The target is a cupin domain-containing protein from Alphaproteobacteria, or possibly a single domain of it.

Target sequence: MARTMRRGEARVLDLPGRIATEVASAATGASSSTVRLVEIAPGTTSRGPHLHDGFEEVIHVLEGTGVLRTDGGDHPLAPGDTALVPSGERHQTVNTGDVTLALFCVFPVADIRPGTREFESWDSA

Starting minibinder sequence: QNLPDKPLEDITEEDREKLRDYIRYLKEEKGLSENELFIFGHNYAYYRLGYVPTQKKFRKLFEKLQ

Predicted starting complex, target first:
């Protein structure tokens, strides 16, 4: 049966380098999707490089400006832009602006944790 | 199928020891700074062990593990 989630009711994940409001996932009863509203404050050291093994990530920019940093180079992010990060591609979302970088992030799995790999630096393997 | 979503307060003795060992490894073998130890310890608890901490709650645990 379909159900709705008020944003104010969604679980807020206080994670290093960002706040993630998890509006859909296994925790909300989803079987095959995770959706997070990710907010990165200006001047905040971003989360380190990471990848998703076994699934892609779609990132849509709601507000602010930034860079999607990858092993292959930097990709500018502006409101209305959509990025696709393939499975296995290391990336880092960096706020380069003076307002919150707000992202709408979609993953085609209900729990992203088993497939997420964090790196200490761009030089680590 | 999915990792459990556990409050950090429910951390078992087994998982506490895994977290301590991981932090020690990062410090001794990788030479990470205290701030990096905090960040990657937090990530390990969340992504690998299935605990959903806040940074304040994780800070308290992190200080006890050192």
């Amino acid at each position: 049966m379909a159900r709705t989630m008020r944003r104010g009711e969604a679980r807020v994940l206080d994670l290093p380098g960002r706040i993630a409001t998890e509006v859909a996932s296994a925790a909300t009863g989803a079987s095959s999707s995770t959706v997070r509203l990710v907010e990165i404050a200006p001047g905040t050291t971003s989360r380190g490089p990471h990848l998703h093994d076994g699934f892609e990530e779609v990132i849509h920019v709601l507000e602010g400006t930034g860079v999607l940093r990858t092993d292959g180079g930097d990709h500018p992010l502006a409101p209305g832009d959509t990025a696709l990060v393939p499975s296995g591609e290391r990336h880092q979302t960096v706020n380069t602006g003076d307002v919150t970088l707000a992202l709408f992030c979609v993953f085609p799995v209900a729990d992203i944790r088993p497939g997420t790999r964090e790196f200490e630096s761009w030089d680590s393997a | 199928q999915n990792l459990p979503d556990k409050p950090l307060e429910d951390i078992t003795e087994e998982d506490r020891e895994k977290l301590r060992d991981y932090i020690r490894y990062l410090k001794e073998e990788k030479g990470l700074s205290e701030n990096e130890l905090f960040i990657f310890g937090h990530n390990y608890a969340y992504y690998r062990l299935g605990y959903v901490p806040t940074q304040k709650k994780f800070r308290k645990l992190f200080e006890k593990l050192q």

All structures here are computed, as is every judgement of whether a change strengthens, weakens or preserves binding; nothing was measured.

The first candidate, P7L/F40H, shows improved predicted binding to the target. Binder position 7 lies in a loop and makes no lasting contact as either proline or leucine. In the binder's second helix, F40 lies against target E118, F119 and E120, whereas H40 rests on E120 alone. A smaller, more polar ring may suit this acidic stretch, although the gain cannot be assigned to either substitution separately. Both are carried into the working design.

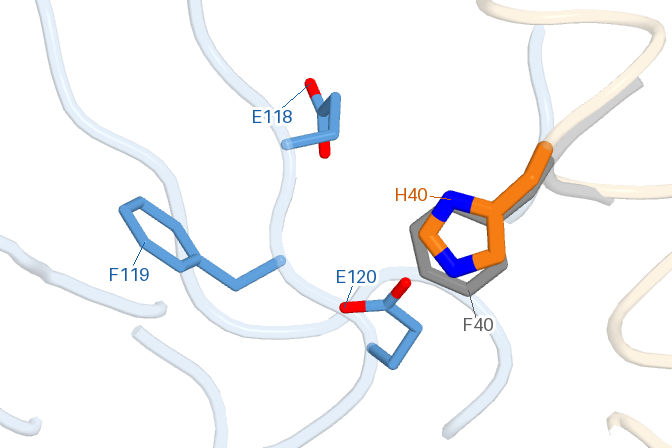
F40H beside target E118, F119 and E120, with the old side chain in gray, the new one in orange and the target's residues in blue. In every panel, a dashed line is a polar contact in that particular model; the discussion ignores those that don't recur across predictions.

The modelled interface of V52T is likely about as good as that of the working design. Valine in this binder loop only grazes target R11, L13 and R113, and the similarly sized threonine still grazes R11 and L13. Binder D5 loses its salt bridge to target R113, with no evident cost in this model. V52 stays.

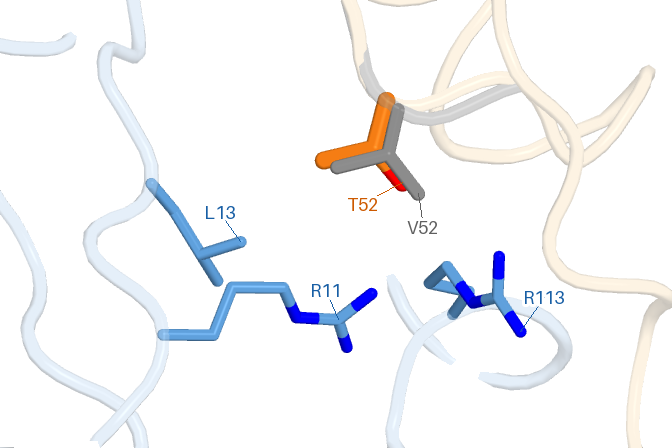
V52T with target R11, L13 and R113.

On this prediction, N2Y/I39L would make binding much weaker. In the working design, N2 of the binder's N-terminal loop sits against target D111, and I39 of the second helix against target P16. The variant cannot be placed reliably on the target, so its new contacts are unknown. Either the bulky tyrosine or the differently branched leucine could be responsible, and neither is adopted.

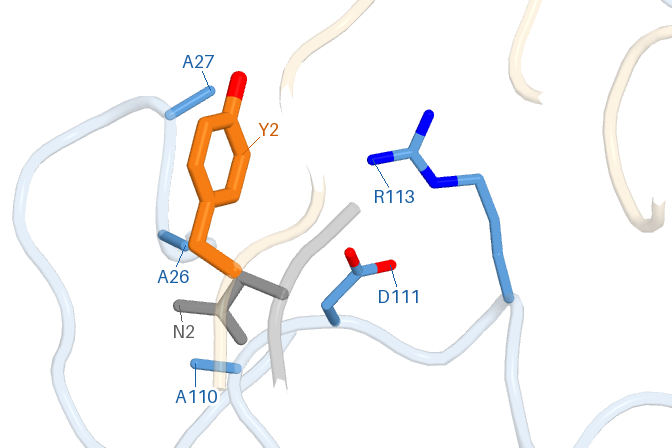
N2Y near target A26, A27, A110, D111 and R113.

Here Q1F/H40W lowers predicted binding. The binder's terminal Q1 brushes target D111 and P114, while F1 finds no stable partner. W40 spreads across target E118, F119 and E120 much as the original phenylalanine did, but hydrogen bonds from binder P4 to target R113 and from binder R48 to the backbone of target T116 disappear. Broader coverage at position 40 may not repay those losses, and the pair is set aside.

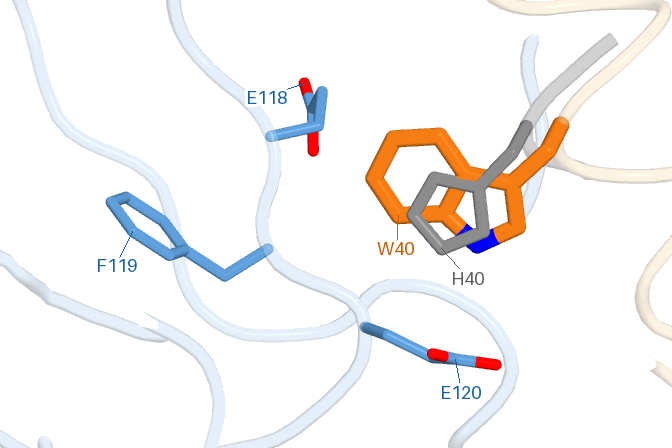
H40W alongside target E118, F119 and E120.

At first sight, T54S seems to help binding in the model. Threonine and serine at this binder loop position both make only glancing contact with target D14. The differences lie nearby: binder P53 now settles against target L13, D14 and L15, while binder H42 leaves target P16. Removing the threonine methyl group may let the loop fit this target strand more comfortably. S54 joins the working design.

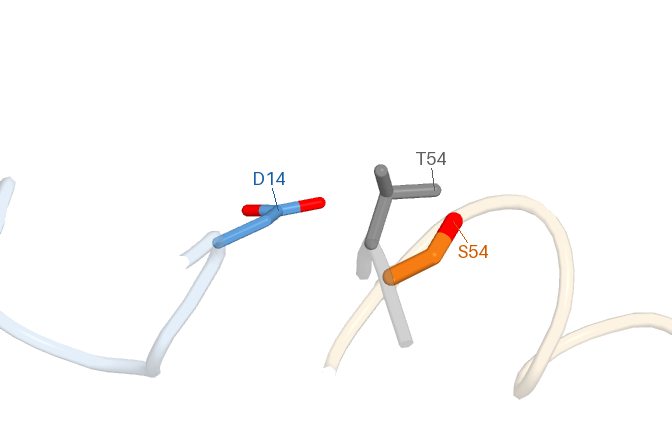
T54S next to target D14.

The D5G variant shows sharply reduced predicted binding. D5, in the binder's N-terminal loop, forms salt bridges with target R11 and R113, and with glycine there the model finds no dependable arrangement of the complex. Glycine removes the negative charge and also loosens the backbone. Since this substitution stands alone, it suggests that the aspartate anchors the loop to the target's arginines, and D5 is retained.

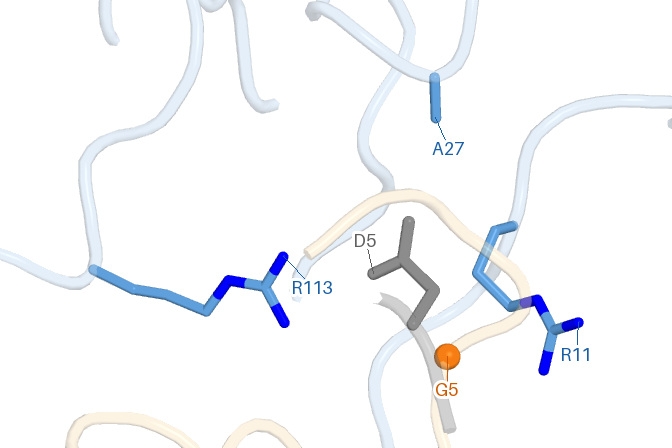
D5G with target R11, A27 and R113.

For N2I, the computed interface is likely better than that of the working design. Binder N2 lies against target D111, whereas isoleucine lies against target A26 and A110. The methyl groups of these alanines offer a small nonpolar surface, which plausibly suits a branched hydrocarbon better than an amide. I2 is carried forward.

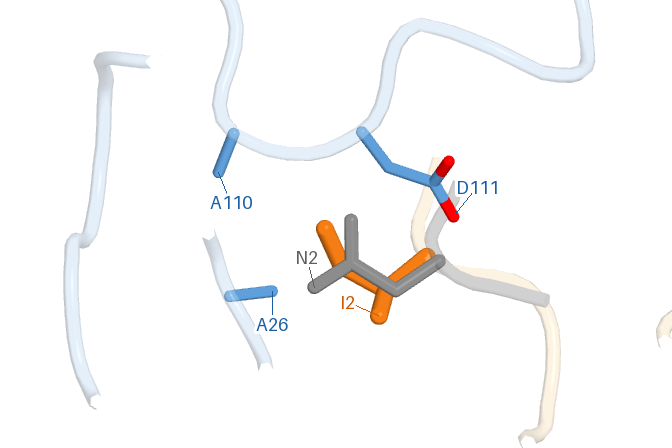
N2I among target A26, A110 and D111.

H40K/P53W would, on this prediction, make binding far weaker. Binder H40, here touching target E118 and E120, gives way to a lysine that keeps the E120 contact and hydrogen-bonds to the backbone of F119 and E120, but forms no salt bridge. In the binder loop, P53 covers target L13, D14 and L15, while the much larger tryptophan merely skims D14.

Elsewhere, binder L26 and K30 reach target E120 as L32 leaves it, binder I2 shifts from target A110 to D111, and P4 loses its backbone hydrogen bond to target R113. The binder appears to sit differently, though which substitution moves it is unclear. Neither is kept.

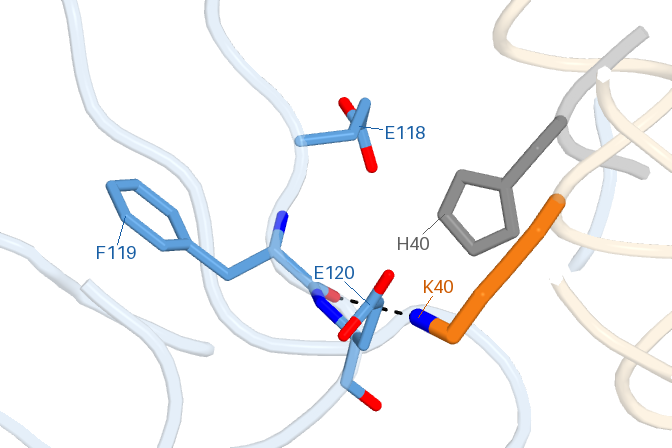
H40K beside target E118, F119 and E120.

In this model L3F/Q55S lowers binding substantially. F3 reproduces the contacts of binder L3, with backbone hydrogen bonds to target D111 and R113 and packing against R113 and P114. In the binder's third helix, S55 keeps the hydrogen bonds of Q55 to target D14 but is apparently too short to lie against it. Binder I2 again slips from A110 to D111, and the bond from P4 to R113 is lost. A crowded N-terminal loop and reduced cover of D14 could both contribute, and the working design is unchanged.

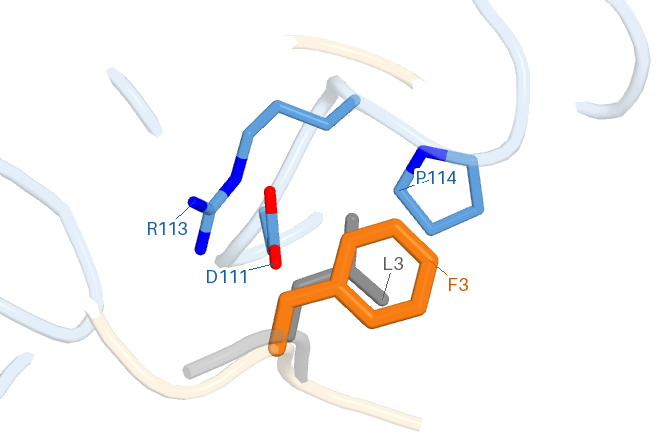
L3F with target D111, R113 and P114.

A first look at P4L/Y47E suggests that it badly hurts predicted binding. The backbone of binder P4 hydrogen-bonds to target R113. Y47, in the second helix, hydrogen-bonds to target R47 and E118 and rests its ring against R113, T116 and E118. The variant yields no trustworthy bound structure. Glutamate might seem a match for the arginines, but it removes the ring and brings a negative charge near E118, while leucine relaxes a loop that proline stiffens. Either could matter, and both are dropped.

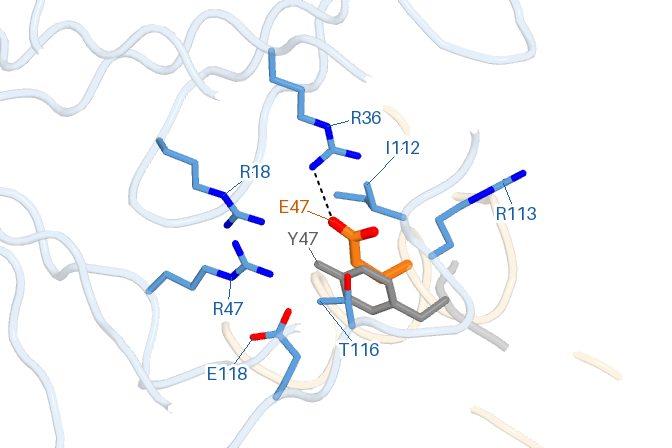
Y47E among target R18, R36, R47, I112, R113, T116 and E118.

The I11L variant shows essentially unchanged predicted binding. Neither isomer at this binder loop position makes persistent contact with the target, so a conservative exchange has little to alter at the interface. I11 remains.

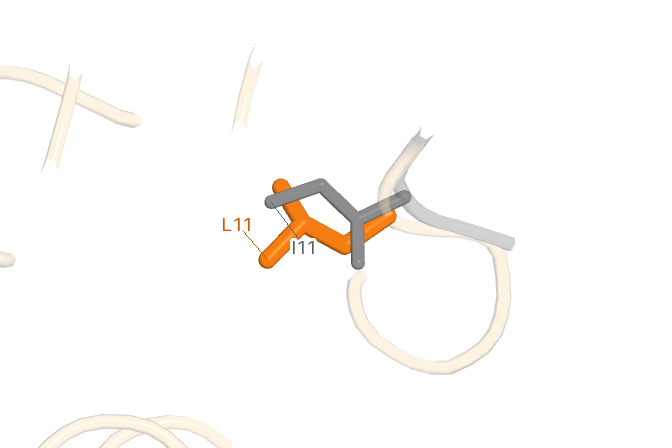
I11L, with no target residue close enough to be drawn.

With L3V/Y47H, the predicted interface is likely much worse than that of the working design. Valine shortens the binder side chain that lies on target R113 and P114. Histidine keeps a ring at position 47 but lacks the reach and hydroxyl of the tyrosine that bonds to target R47 and E118. No credible placement emerges. This agrees with an important role for Y47, although its replacement is again accompanied by another substitution. L3 and Y47 stay.

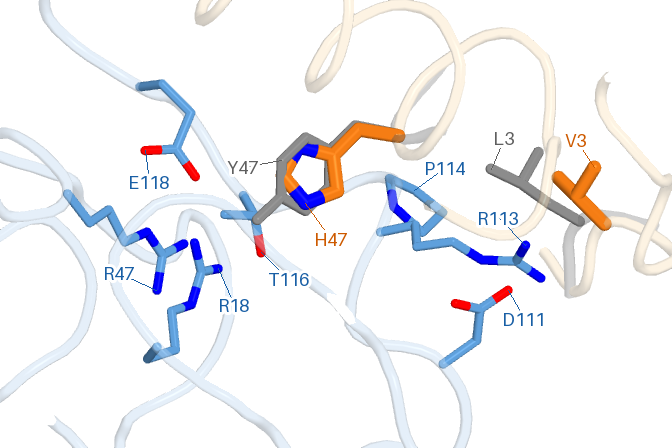
Y47H and L3V with target R18, R47, D111, R113, P114, T116 and E118.

On this prediction, P53G/K57E would make binding stronger. Glycine gives up the packing of binder P53 against target L13, D14 and L15, leaving only a light touch on D14. Position 57, in the third helix, has no regular target partner as lysine or glutamate. Further away, binder L26 gains contact with target E120, and binder I39 with target P16 and S46.

A more flexible loop may let the helices seat better, or the charge reversal may suit an arginine-rich site; the two effects are not separated. Proline's contacts are evidently dispensable in this setting, and both substitutions enter the working design.

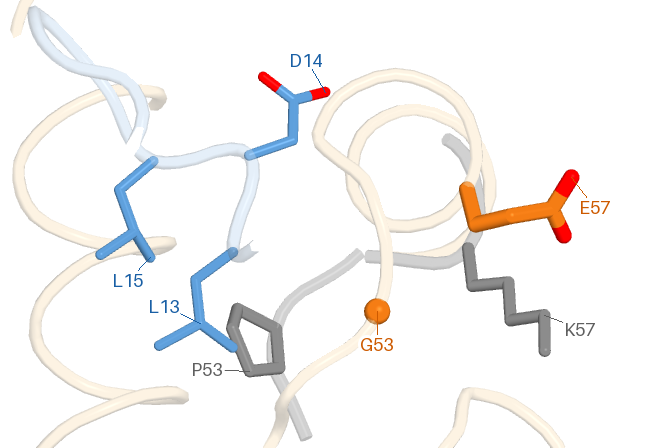
P53G and K57E with target L13, D14 and L15.

Here K6R/D10E keeps predicted binding about steady. Both positions lie in the binder's N-terminal loop and make no sustained contact with the target before or after. Each substitution also preserves charge, which is consistent with the lack of effect. The pair is not taken up.

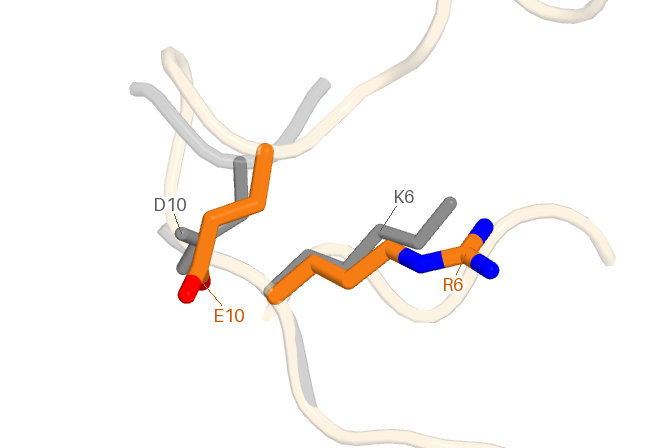
K6R and D10E, with no target residue near enough to be shown.

At a glance, K6R/Y22K seems neutral for binding in the model. Position 6 again stays clear of the target. Y22, in the binder's first helix, just reaches target E120, and lysine makes no stable contact there despite its complementary charge. Placing an opposite charge in the vicinity does not guarantee a salt bridge. The working design stays as it is.

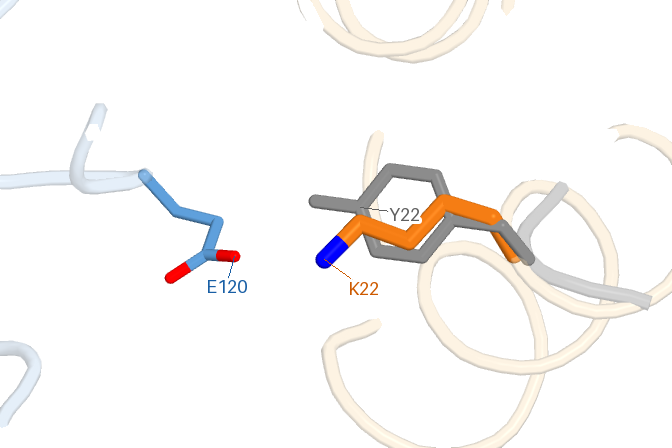
Y22K near target E120.

The D5L/V52D variant shows greatly reduced predicted binding. Leucine replaces the salt bridges of binder D5 with faint contacts to target R11, A27 and R113. Binder D52 does form a salt bridge with R11, but gives up the packing of V52 against target L13. Contacts from binder L26 to target E120 and from I39 to target S46 also go, as does the hydrogen bond from N43 to target R18. An acid at position 52 apparently cannot stand in for one at position 5, and the pair is discarded.

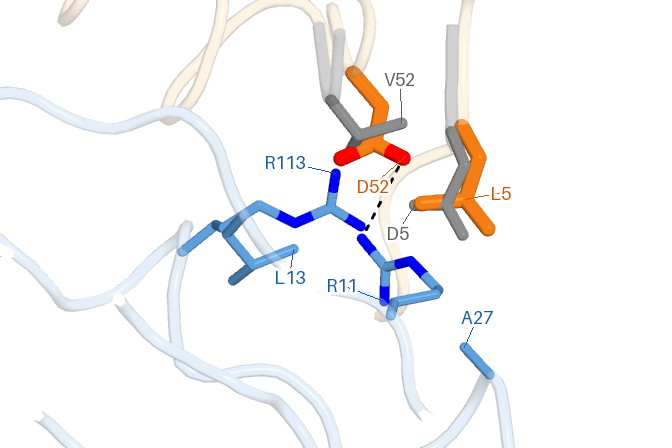
D5L and V52D with target R11, L13, A27 and R113.

The computed interface of D5Y/H40Y is likely far poorer than that of the working design. Binder Y5 hydrogen-bonds to target E22 and lies against A27 and R113, but cannot reproduce the aspartate's salt bridges. Y40 extends beyond the histidine's contact with target E120 to cover E118 and F119, and bonds to the backbone of F119 and E120. Binder S54 gains contact with target D14, while L26, I39 and H42 lose target E120, S46 and P16, respectively. Loss of the charge at position 5 is a plausible cause, given D5G, though Y40 may contribute. Neither tyrosine is kept.

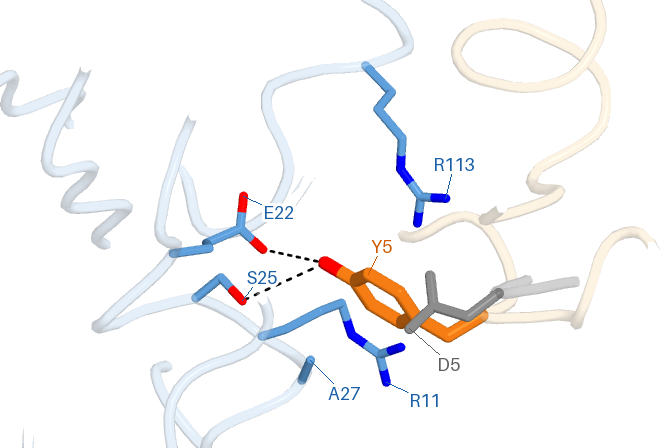
D5Y with target R11, E22, S25, A27 and R113.

K6R alone would, on this prediction, make binding much weaker. Neither lysine nor arginine at this loop position engages the target. Binder S54 gains contact with target D14, but L26 loses target E120, I39 loses target S46, and N43 loses its hydrogen bond to target R18. The local contacts do not explain the result, and since both pairs containing K6R were neutral, it is weak evidence for any particular need for lysine. K6 is retained.

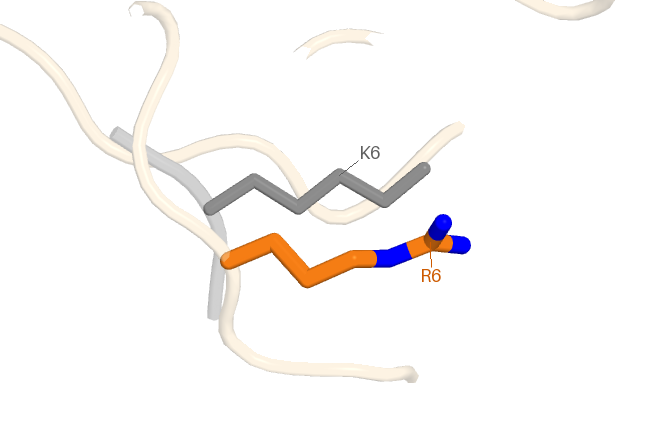
K6R, with no target residue within drawing distance.

Here L3Y lowers predicted binding. Like leucine, tyrosine at this binder loop position makes backbone hydrogen bonds to target D111 and R113 and lies against R113 and P114. The unchanged contacts leave the decline unexplained, although a poorer fit of aromatic rings would also be consistent with L3F/Q55S. L3 is kept.

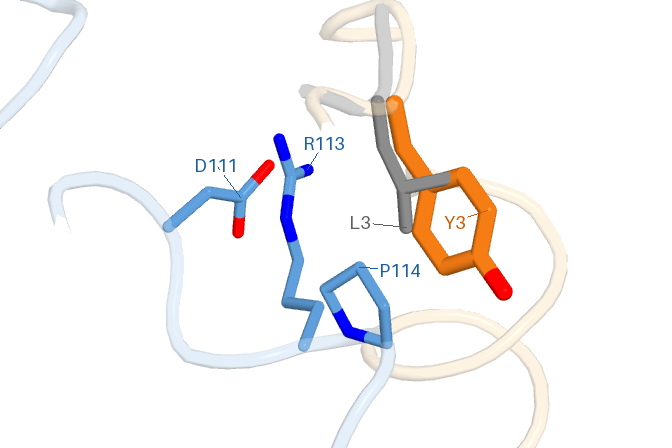
L3Y beside target D111, R113 and P114.

The best design overall is therefore N2I/P7L/F40H/P53G/T54S/K57E. Its predicted binding is far better than that of the starting design, and its interface is modelled with confidence.

Final sequence: QILPDKLLEDITEEDREKLRDYIRYLKEEKGLSENELFIHGHNYAYYRLGYVGSQKEFRKLFEKLQ

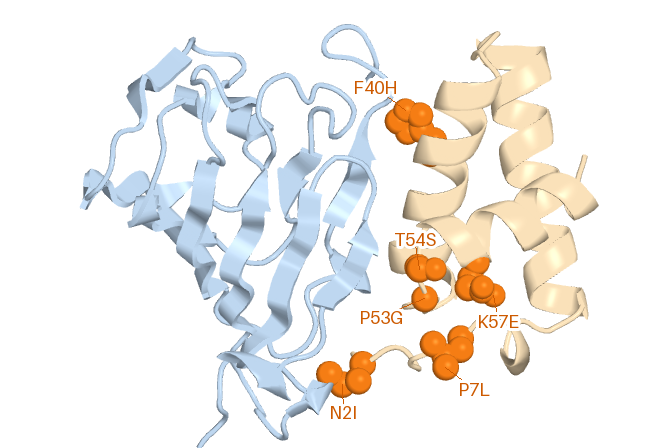
The whole final complex, with the target in pale blue, the binder in pale orange and the side chains that differ from the start as orange spheres.

Against this target, the predictions favor an N-terminal loop with a branched nonpolar residue at binder position 2 for target A26 and A110, leucine at position 3 against R113 and P114, and aspartate at position 5 for R11 and R113. The backbones of binder L3 and P4 add hydrogen bonds to the target's D111 to R113 segment.

In the second helix, the favored design keeps Y47, whose ring lies on target R113, T116 and E118 and which hydrogen-bonds to target R18, R47 and E118. Binder N43, Y46 and R48, none of them varied, supply hydrogen bonds to target R18, R36 and the backbone of R113 and T116, respectively. Binder I39 and H42 cover target P16, while H40, L26 and L32 meet target E120. Small residues at binder positions 53 and 54 appear to suit the approach to the target strand, where V52 meets L13 and Q55 bonds to D14 and L15.

The predictions argue most consistently against removing the acid at position 5. They also disfavor aromatic residues at position 3 and, on evidence from paired substitutions only, replacing Y47 or putting larger residues in place of H40. New contacts at a substituted position are a poor guide on their own, since several candidates gain them while losing contacts elsewhere and are predicted to bind less well.